# Tuning a minibinder against YajC

The target is YajC, a preprotein translocase subunit from Oscillospiraceae, possibly represented here by one domain.

Target sequence: MILLLVIFYFMLIRPQRKRDKENREMLASLKVGDQITTIGGIVGTISKIKDEKIVIEIGTKTEKTPMTLERWAVRSVDKAAKNAADDSEE

The starting design is an 87-residue minibinder.

Starting sequence: SREARRRLLEAQIRAAREMREELQYLRAMYRRDLAVIRAAMALQRPPSPDNIAYARELEFRIRQDEGGIATLEGMMAFLRGEVAALN

Predicted structure:
């Protein structure tokens, strides 16, 4: 029985834990300027983050519409924003 | 020894229970996401191929976890029978 549990863990549990951890890390790292895709398939650029709410801008560069989402509704980051990190802070 | 065997069996039961709880948590998350994407797809004309593929992946993950939960429940039942037989 022990061998079956070990095989089960590595084949089923561990791959899903890895994906869940990566997803939680992705959600924690969201920042203004990130281009994201929502779970519903909407693509937008984050313009504001407040607690568990995210405002994204959707549409064309000539007509942009704000849309408010919950943080968990982000499926992926397609293009991370580039921020100048302050390297002088240690 | 009988006590060492009991401790080992009980450890296996605890491990299986923890794995089942993890799968139950993951299944609940996938079910939530599936409901969201299905609602979004119902508003599309037609639904995008990417959304269809994502929904199908979530369905597969849910089925996989349901099978895993059933397997762990069977393992726990067997292990509990083994513990009872040590009397």
């Amino acid at each position: 029985m022990i061998l079956l549990l070990v095989i089960f863990y590595f084949m089923l549990i561990r791959p899903q834990r890895k994906r869940d951890k990566e997803n939680r890390e992705m959600l924690a790292s969201l920042k203004v300027g990130d281009q994201i895709t929502t779970i519903g398939g909407i693509v937008g650029t984050i313009s504001k983050i407040k607690d568990e709410k995210i405002v994204i801008e959707i549409g064309t560069k000539t007509e942009k519409t704000p849309m408010t989402l919950e943080r968990w509704a982000v499926r992926s980051v397609d293009k991370a924003a580039k921020n100048a990190a302050d390297d002088s802070e240690e | 020894s009988r006590e060492a065997r009991r401790r080992l069996l009980e450890a296996q039961i605890r491990a299986a229970r923890e794995m089942r709880e993890e799968l139950q948590y993951l299944r609940a998350m996938y079910r939530r996401d599936l409901a969201v994407i299905r609602a979004a797809m119902a508003l599309q004309r037609p639904p995008s191929p990417d959304n269809i593929a994502y929904a199908r992946e979530l369905e597969f993950r849910i089925r996989q976890d349901e099978g895993g939960i059933a397997t762990l429940e069977g393992m726990m039942a067997f292990l509990r029978g083994e513990v009872a037989a040590l009397n």

The site follows a target helix from a hydrophobic stretch (I2 to I13) into a polar one (Q16 to N23), and includes I39, G40, W72 and R75. All structures and binding effects here are computed, not measured, and may be mistaken.

Each step makes swaps in the parent, meaning the best binder so far.

## Step 1: R32V+L72I

Binder R32 has no steady partner, while L72 rests on target F8. In your opinion, does R32V+L72I push predicted affinity up or down?

Prediction: Far down. No reliable pose emerges. Both replacements branch near the backbone, which may strain their helices. The parent stays.

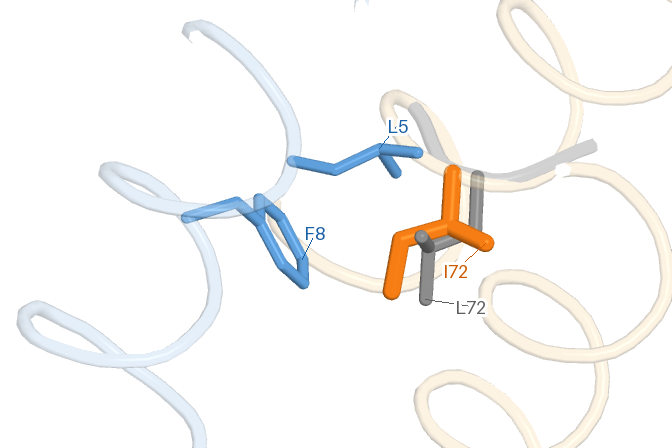
L72I overlaid on the parent's pose near target L5 and F8, with the old side chain gray, the new orange and target residues blue. Here and below, any dashes link polar atoms that lie close in one sampled model; some don't hold up in repeat predictions, and the text doesn't count them.

## Step 2: L26E+Y54L

Binder L26 lies against target Q16, and Y54 against target R75. Does L26E+Y54L weaken modelled binding?

Prediction: Yes, greatly. The complex becomes uncertain, and both swaps are dropped. Glutamate may repel nearby target D20, though the lost tyrosine could also matter.

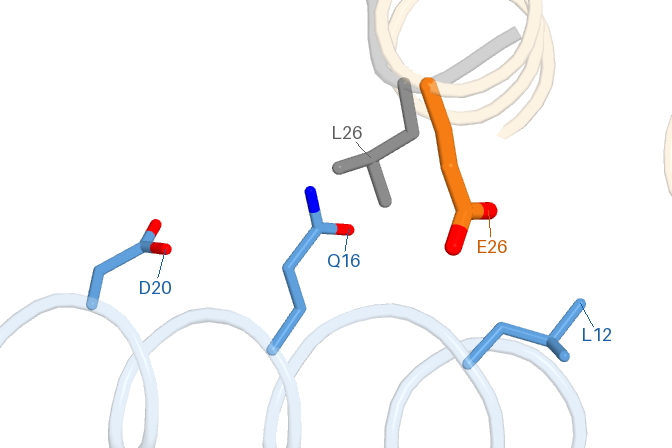
L26E with target L12, Q16 and D20.

## Step 3: L8F+L23K

Binder L8 touches target I2, and L23 meets target F8, L12 and I13. Can you tell me if L8F+L23K compromises predicted binding?

Prediction: Yes, severely. The binder finds no convincing placement, and the parent stays. Burying lysine among hydrophobic residues is a plausible cause, but the swaps are not tested separately.

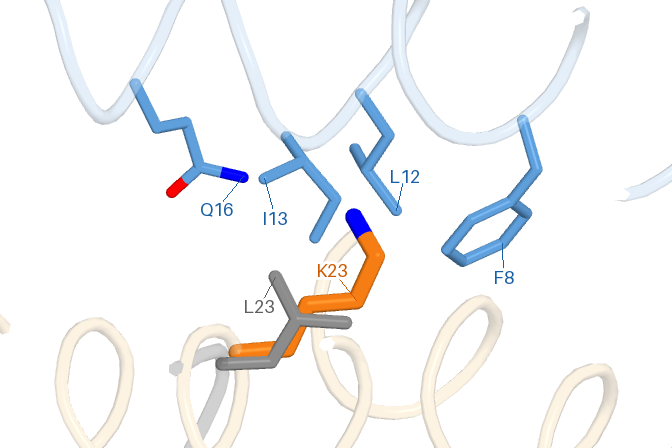
L23K overlaid on the parent's pose near target F8, L12, I13 and Q16.

## Step 4: D65A+G68A

Binder D65 hydrogen-bonds to target Q16, while G68 grazes target F8 and L12. Is modelled binding worse or better with D65A+G68A?

Prediction: Much worse. With no dependable pose, the pair is discarded. A65 cannot make the side-chain hydrogen bond, and A68 may crowd the target helix.

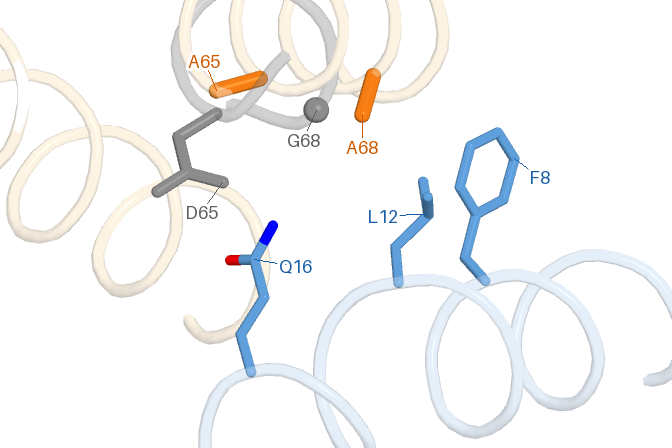
G68A and D65A with target F8, L12 and Q16.

## Step 5: R32A

Binder R32 makes no lasting target contact. Would you say R32A moves predicted affinity up or down?

Prediction: Sharply down. The pose is unresolved, so arginine stays. The parent's contacts do not explain this, but losing R32 could also account for step 1.

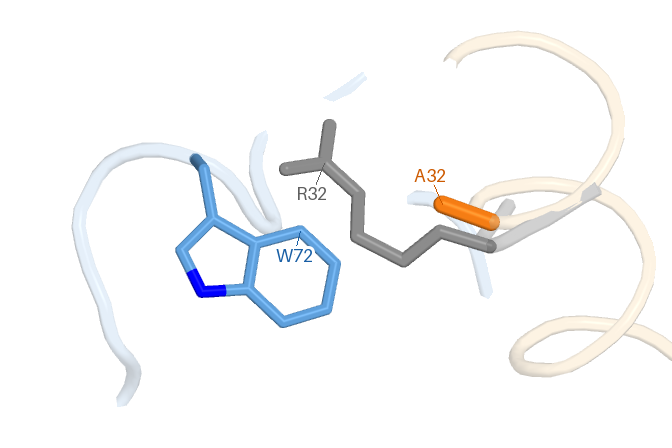
R32A overlaid on the parent's pose near target W72.

## Step 6: E22Q+F78W

Binder E22 forms a salt bridge with target R17, and F78 covers target M1. Does E22Q+F78W weaken computed binding?

Prediction: Yes, heavily. No trustworthy complex forms, and the parent stands. Glutamine gives up the charge pairing and tryptophan may be too bulky; either could contribute.

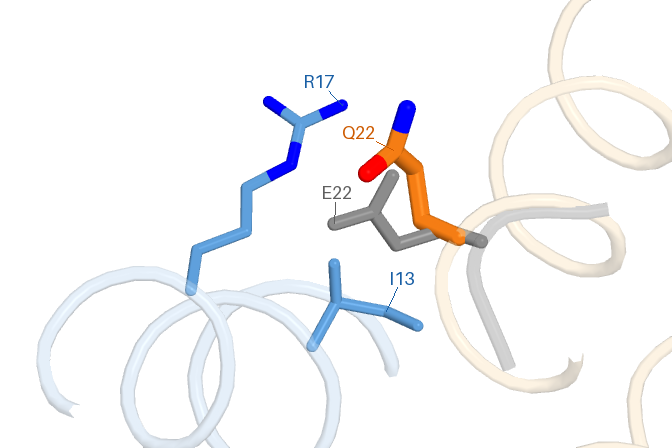
E22Q overlaid on the parent's pose near target I13 and R17.

## Step 7: L26K+Y54Q

Binder L26 contacts target Q16, and Y54 contacts target R75. Can you tell me whether L26K+Y54Q compromises modelled binding?

Prediction: No, it looks about intact. K26 forms a salt bridge with target D20, and Q54 still meets target R75. Lost contacts, including binder Y30's hydrogen bond to target Q16, may offset the bridge. Neither swap is kept.

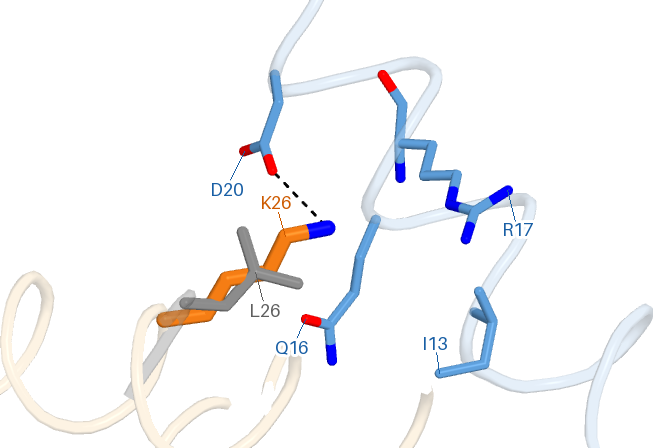
L26K with target I13, Q16, R17 and D20.

## Step 8: R61K+D65L

Binder R61 leans on target R19 despite their like charges, and D65 hydrogen-bonds to target Q16. Is predicted binding worse or better with R61K+D65L?

Prediction: Far worse. The placement is unreliable, and the parent remains. As in step 4, position 65 loses its polar group, a possible shared cause.

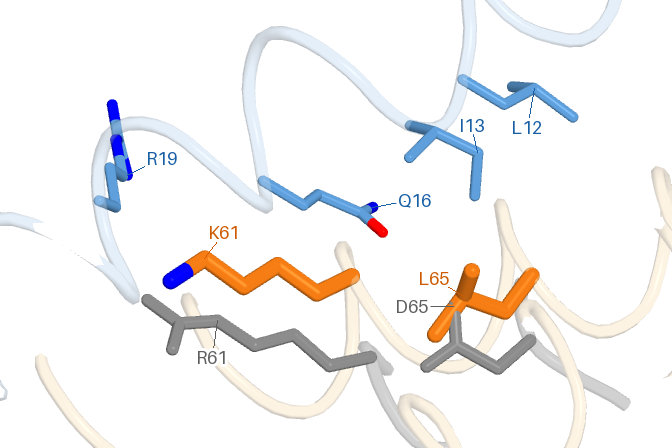
R61K and D65L with target L12, I13, Q16 and R19.

## Step 9: L23M

Binder L23 nestles among target F8, L12 and I13. Do you think L23M pushes computed affinity up or down?

Prediction: Down. The pose becomes doubtful, so leucine stays. Methionine is also hydrophobic, which suggests that this spot needs leucine's branched shape as well.

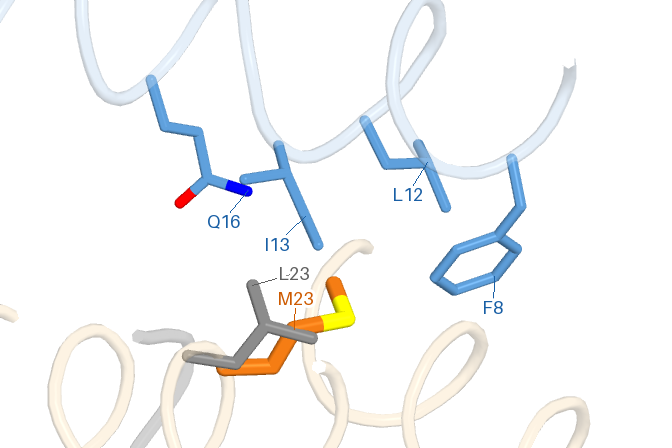
L23M with target F8, L12, I13 and Q16.

## Step 10: Y54W+Q64W

Binder Y54 rests on target R75, and Q64 on target L12. Does Y54W+Q64W weaken predicted binding?

Prediction: Yes, drastically. No credible arrangement appears, perhaps because one or both large rings lack room. Neither swap is kept.

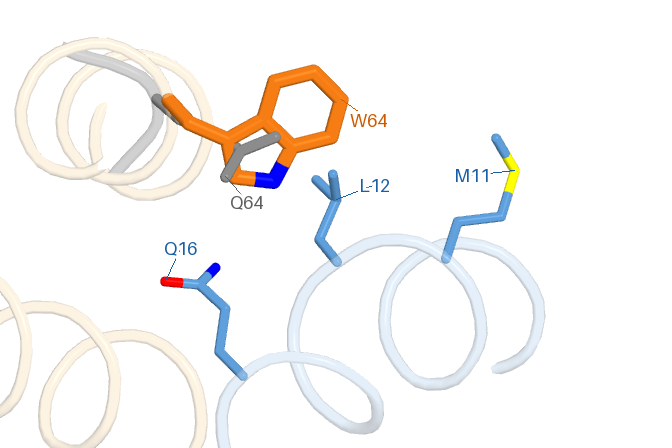
Q64W with target M11, L12 and Q16.

## Step 11: M29K+A40G

Binder M29 only brushes target D20, as A40 does target G40. Can you tell me if M29K+A40G compromises computed binding?

Prediction: It doesn't; it strengthens it. K29 forms a salt bridge with target D20, while binder G40 stays peripheral and V36 leaves target W72. The bridge is a likely contributor, though it is not isolated. This becomes the parent.

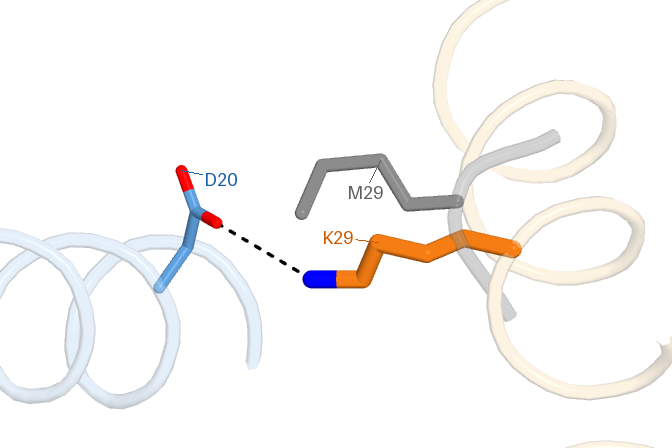
M29K with target D20.

## Step 12: N51D

In this parent, binder N51 hydrogen-bonds to target R75. Is modelled binding worse or better with N51D?

Prediction: Neither; essentially unchanged. D51 makes a salt bridge with target R75, but the cost of shedding water may cancel the benefit. Asparagine stays.

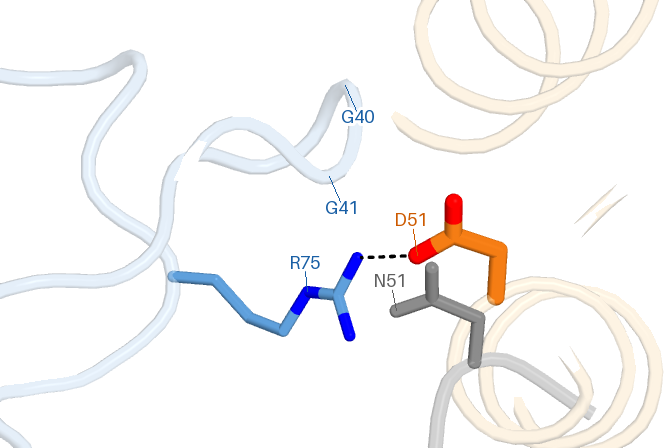
N51D with target G40, G41 and R75.

## Step 13: E22Y+L72M

Binder E22 pairs with target R17, and L72 touches target F8. In your view, does E22Y+L72M send predicted affinity up or down?

Prediction: Neither direction, it seems. Y22 lies on target I13 and R17, and M72 on target L5 and F8. Broader packing may just repay the lost salt bridge. The parent stands.

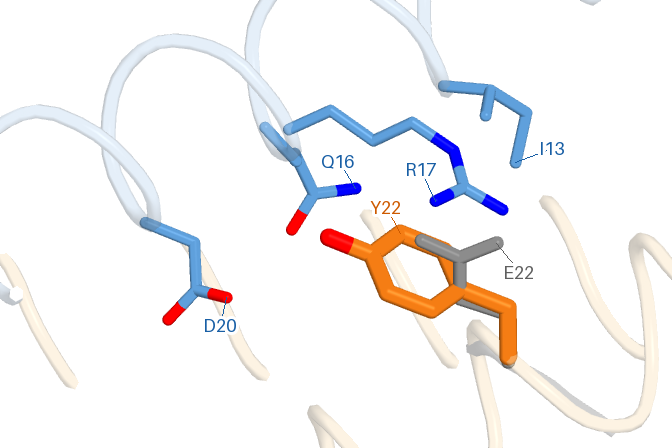
E22Y with target I13, Q16, R17 and D20.

## Step 14: L8Y+R61K

Binder L8 meets target I2, and R61 lies along target R19. Does L8Y+R61K weaken modelled binding?

Prediction: Yes, greatly. Y8 still touches target I2, but K61 stays near target R19's positive charge without packing against it, and binder M19 loses target F8. Repulsion without packing may hurt, as may the larger ring. Both swaps are dropped.

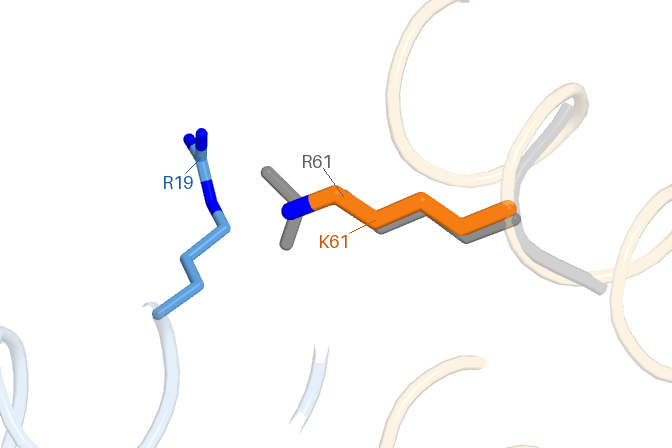
R61K with target R19.

## Step 15: D65N

Binder D65 hydrogen-bonds to target Q16. Can you tell me whether D65N compromises predicted binding?

Prediction: No, it improves it. N65 keeps the bond, and binder D33 now touches target I39. A neutral amide probably suits this spot near target L12 better than a charge, while preserving the bond that alanine and leucine cannot make. This is the new parent.

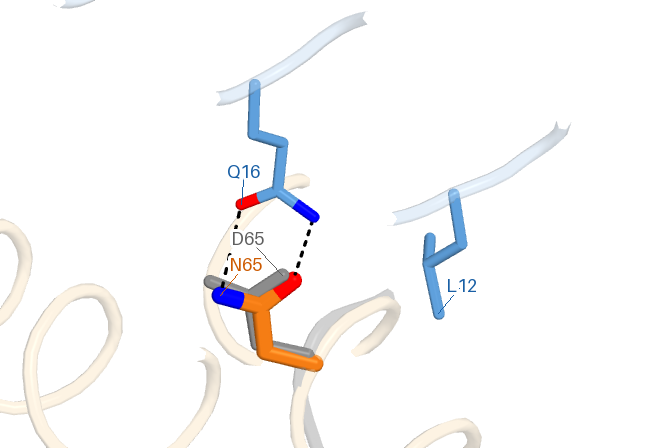
D65N with target L12 and Q16.

## Step 16: D50E

Binder D50 is at the fringe of target R75. Is computed binding worse or better with D50E?

Prediction: Neither; about the same. The longer E50 seems still too distant to pair with target R75, and binder M19 loses target L5. Aspartate stays.

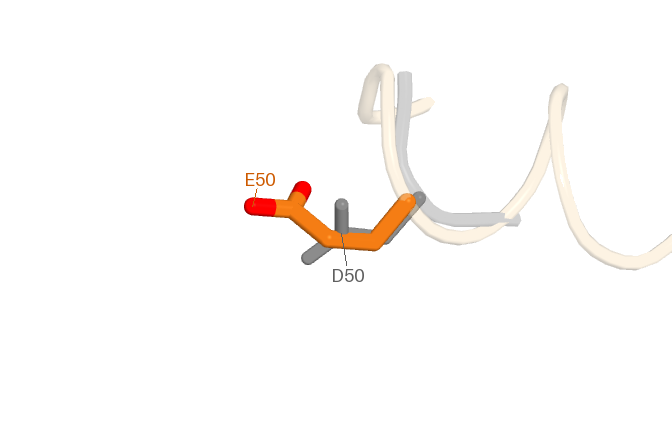
D50E, with no target residue close enough to be drawn.

## Step 17: E22F+G81S

Binder E22 has its salt bridge to target R17, while G81 has no steady partner. Would you expect E22F+G81S to push affinity up or down?

Prediction: Up. F22 spreads across target I13, Q16 and R17, while S81 gains no lasting contact. Binder L26 reaches target D20, though a few contacts go, including Y30's bond to target Q16. The ring may repay the lost bridge without the hydroxyl that tyrosine brings, and serine may steady its helix. Both swaps carry forward.

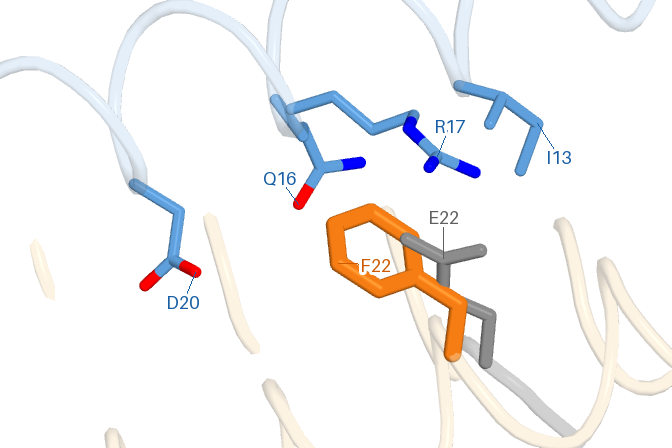
E22F with target I13, Q16, R17 and D20.

## Step 18: F22A

Binder F22 covers target I13, Q16 and R17. Does F22A weaken predicted binding?

Prediction: Yes, it does. A22 scarcely reaches target R17, and other contacts reshuffle. Because S81 is still present, this suggests the ring itself contributes. Phenylalanine stays.

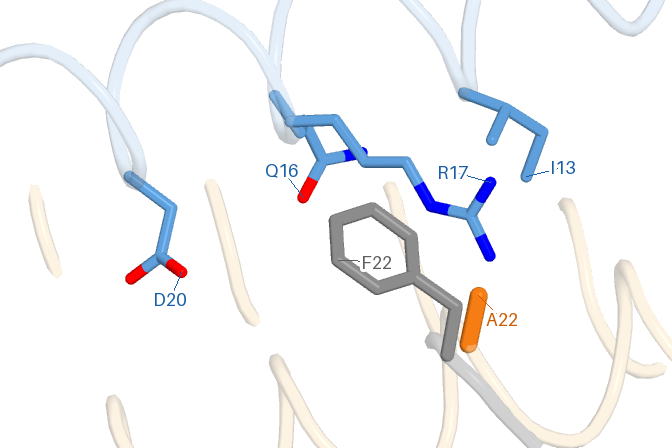
F22A with target I13, Q16, R17 and D20.

## The resulting design

The best design comes from step 17 and carries E22F+M29K+A40G+D65N+G81S. Its predicted binding is far better than the start's, with a confidently modelled interface.

Final sequence: SREARRRLLEAQIRAAREMREFLQYLRAKYRRDLAVIRAGMALQRPPSPDNIAYARELEFRIRQNEGGIATLEGMMAFLRSEVAALN

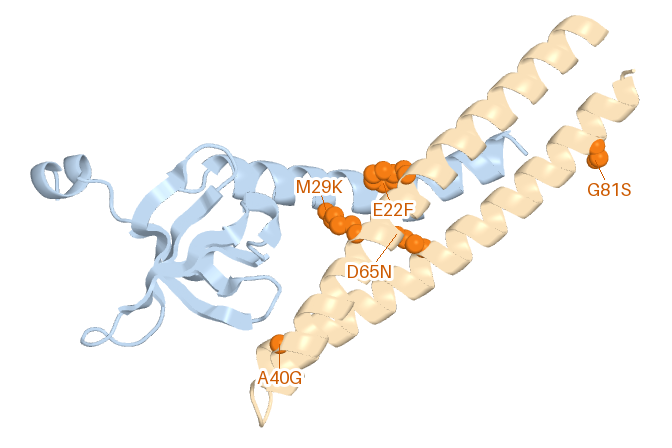
The final complex, with the target pale blue, the binder pale orange and side chains that differ from the start as orange spheres.

## What this target wants

Along the target's hydrophobic stretch, the predictions favor closely fitted nonpolar side chains. Binder M19, L23 and L72 surround target F8, L8 meets target I2, and M75, F78 and L79 cover target M1. At binder position 23, even methionine falls short of leucine.

Toward the polar stretch, they favor binder F22 across target I13, Q16 and R17, a neutral hydrogen-bonding N65 at target Q16, and a positive K29 opposite target D20. Binder R32, which ends up against target W72, is worth keeping. Beside target R75, asparagine and aspartate serve about equally at binder position 51.

The predictions argue against alanine at binder positions 22 and 32. With less certainty, since these swaps come in pairs, they also discourage aromatics at 8, lysine at 23 or 61, glutamate at 26, nonpolar residues at 65 and tryptophan at 54, 64 or 78.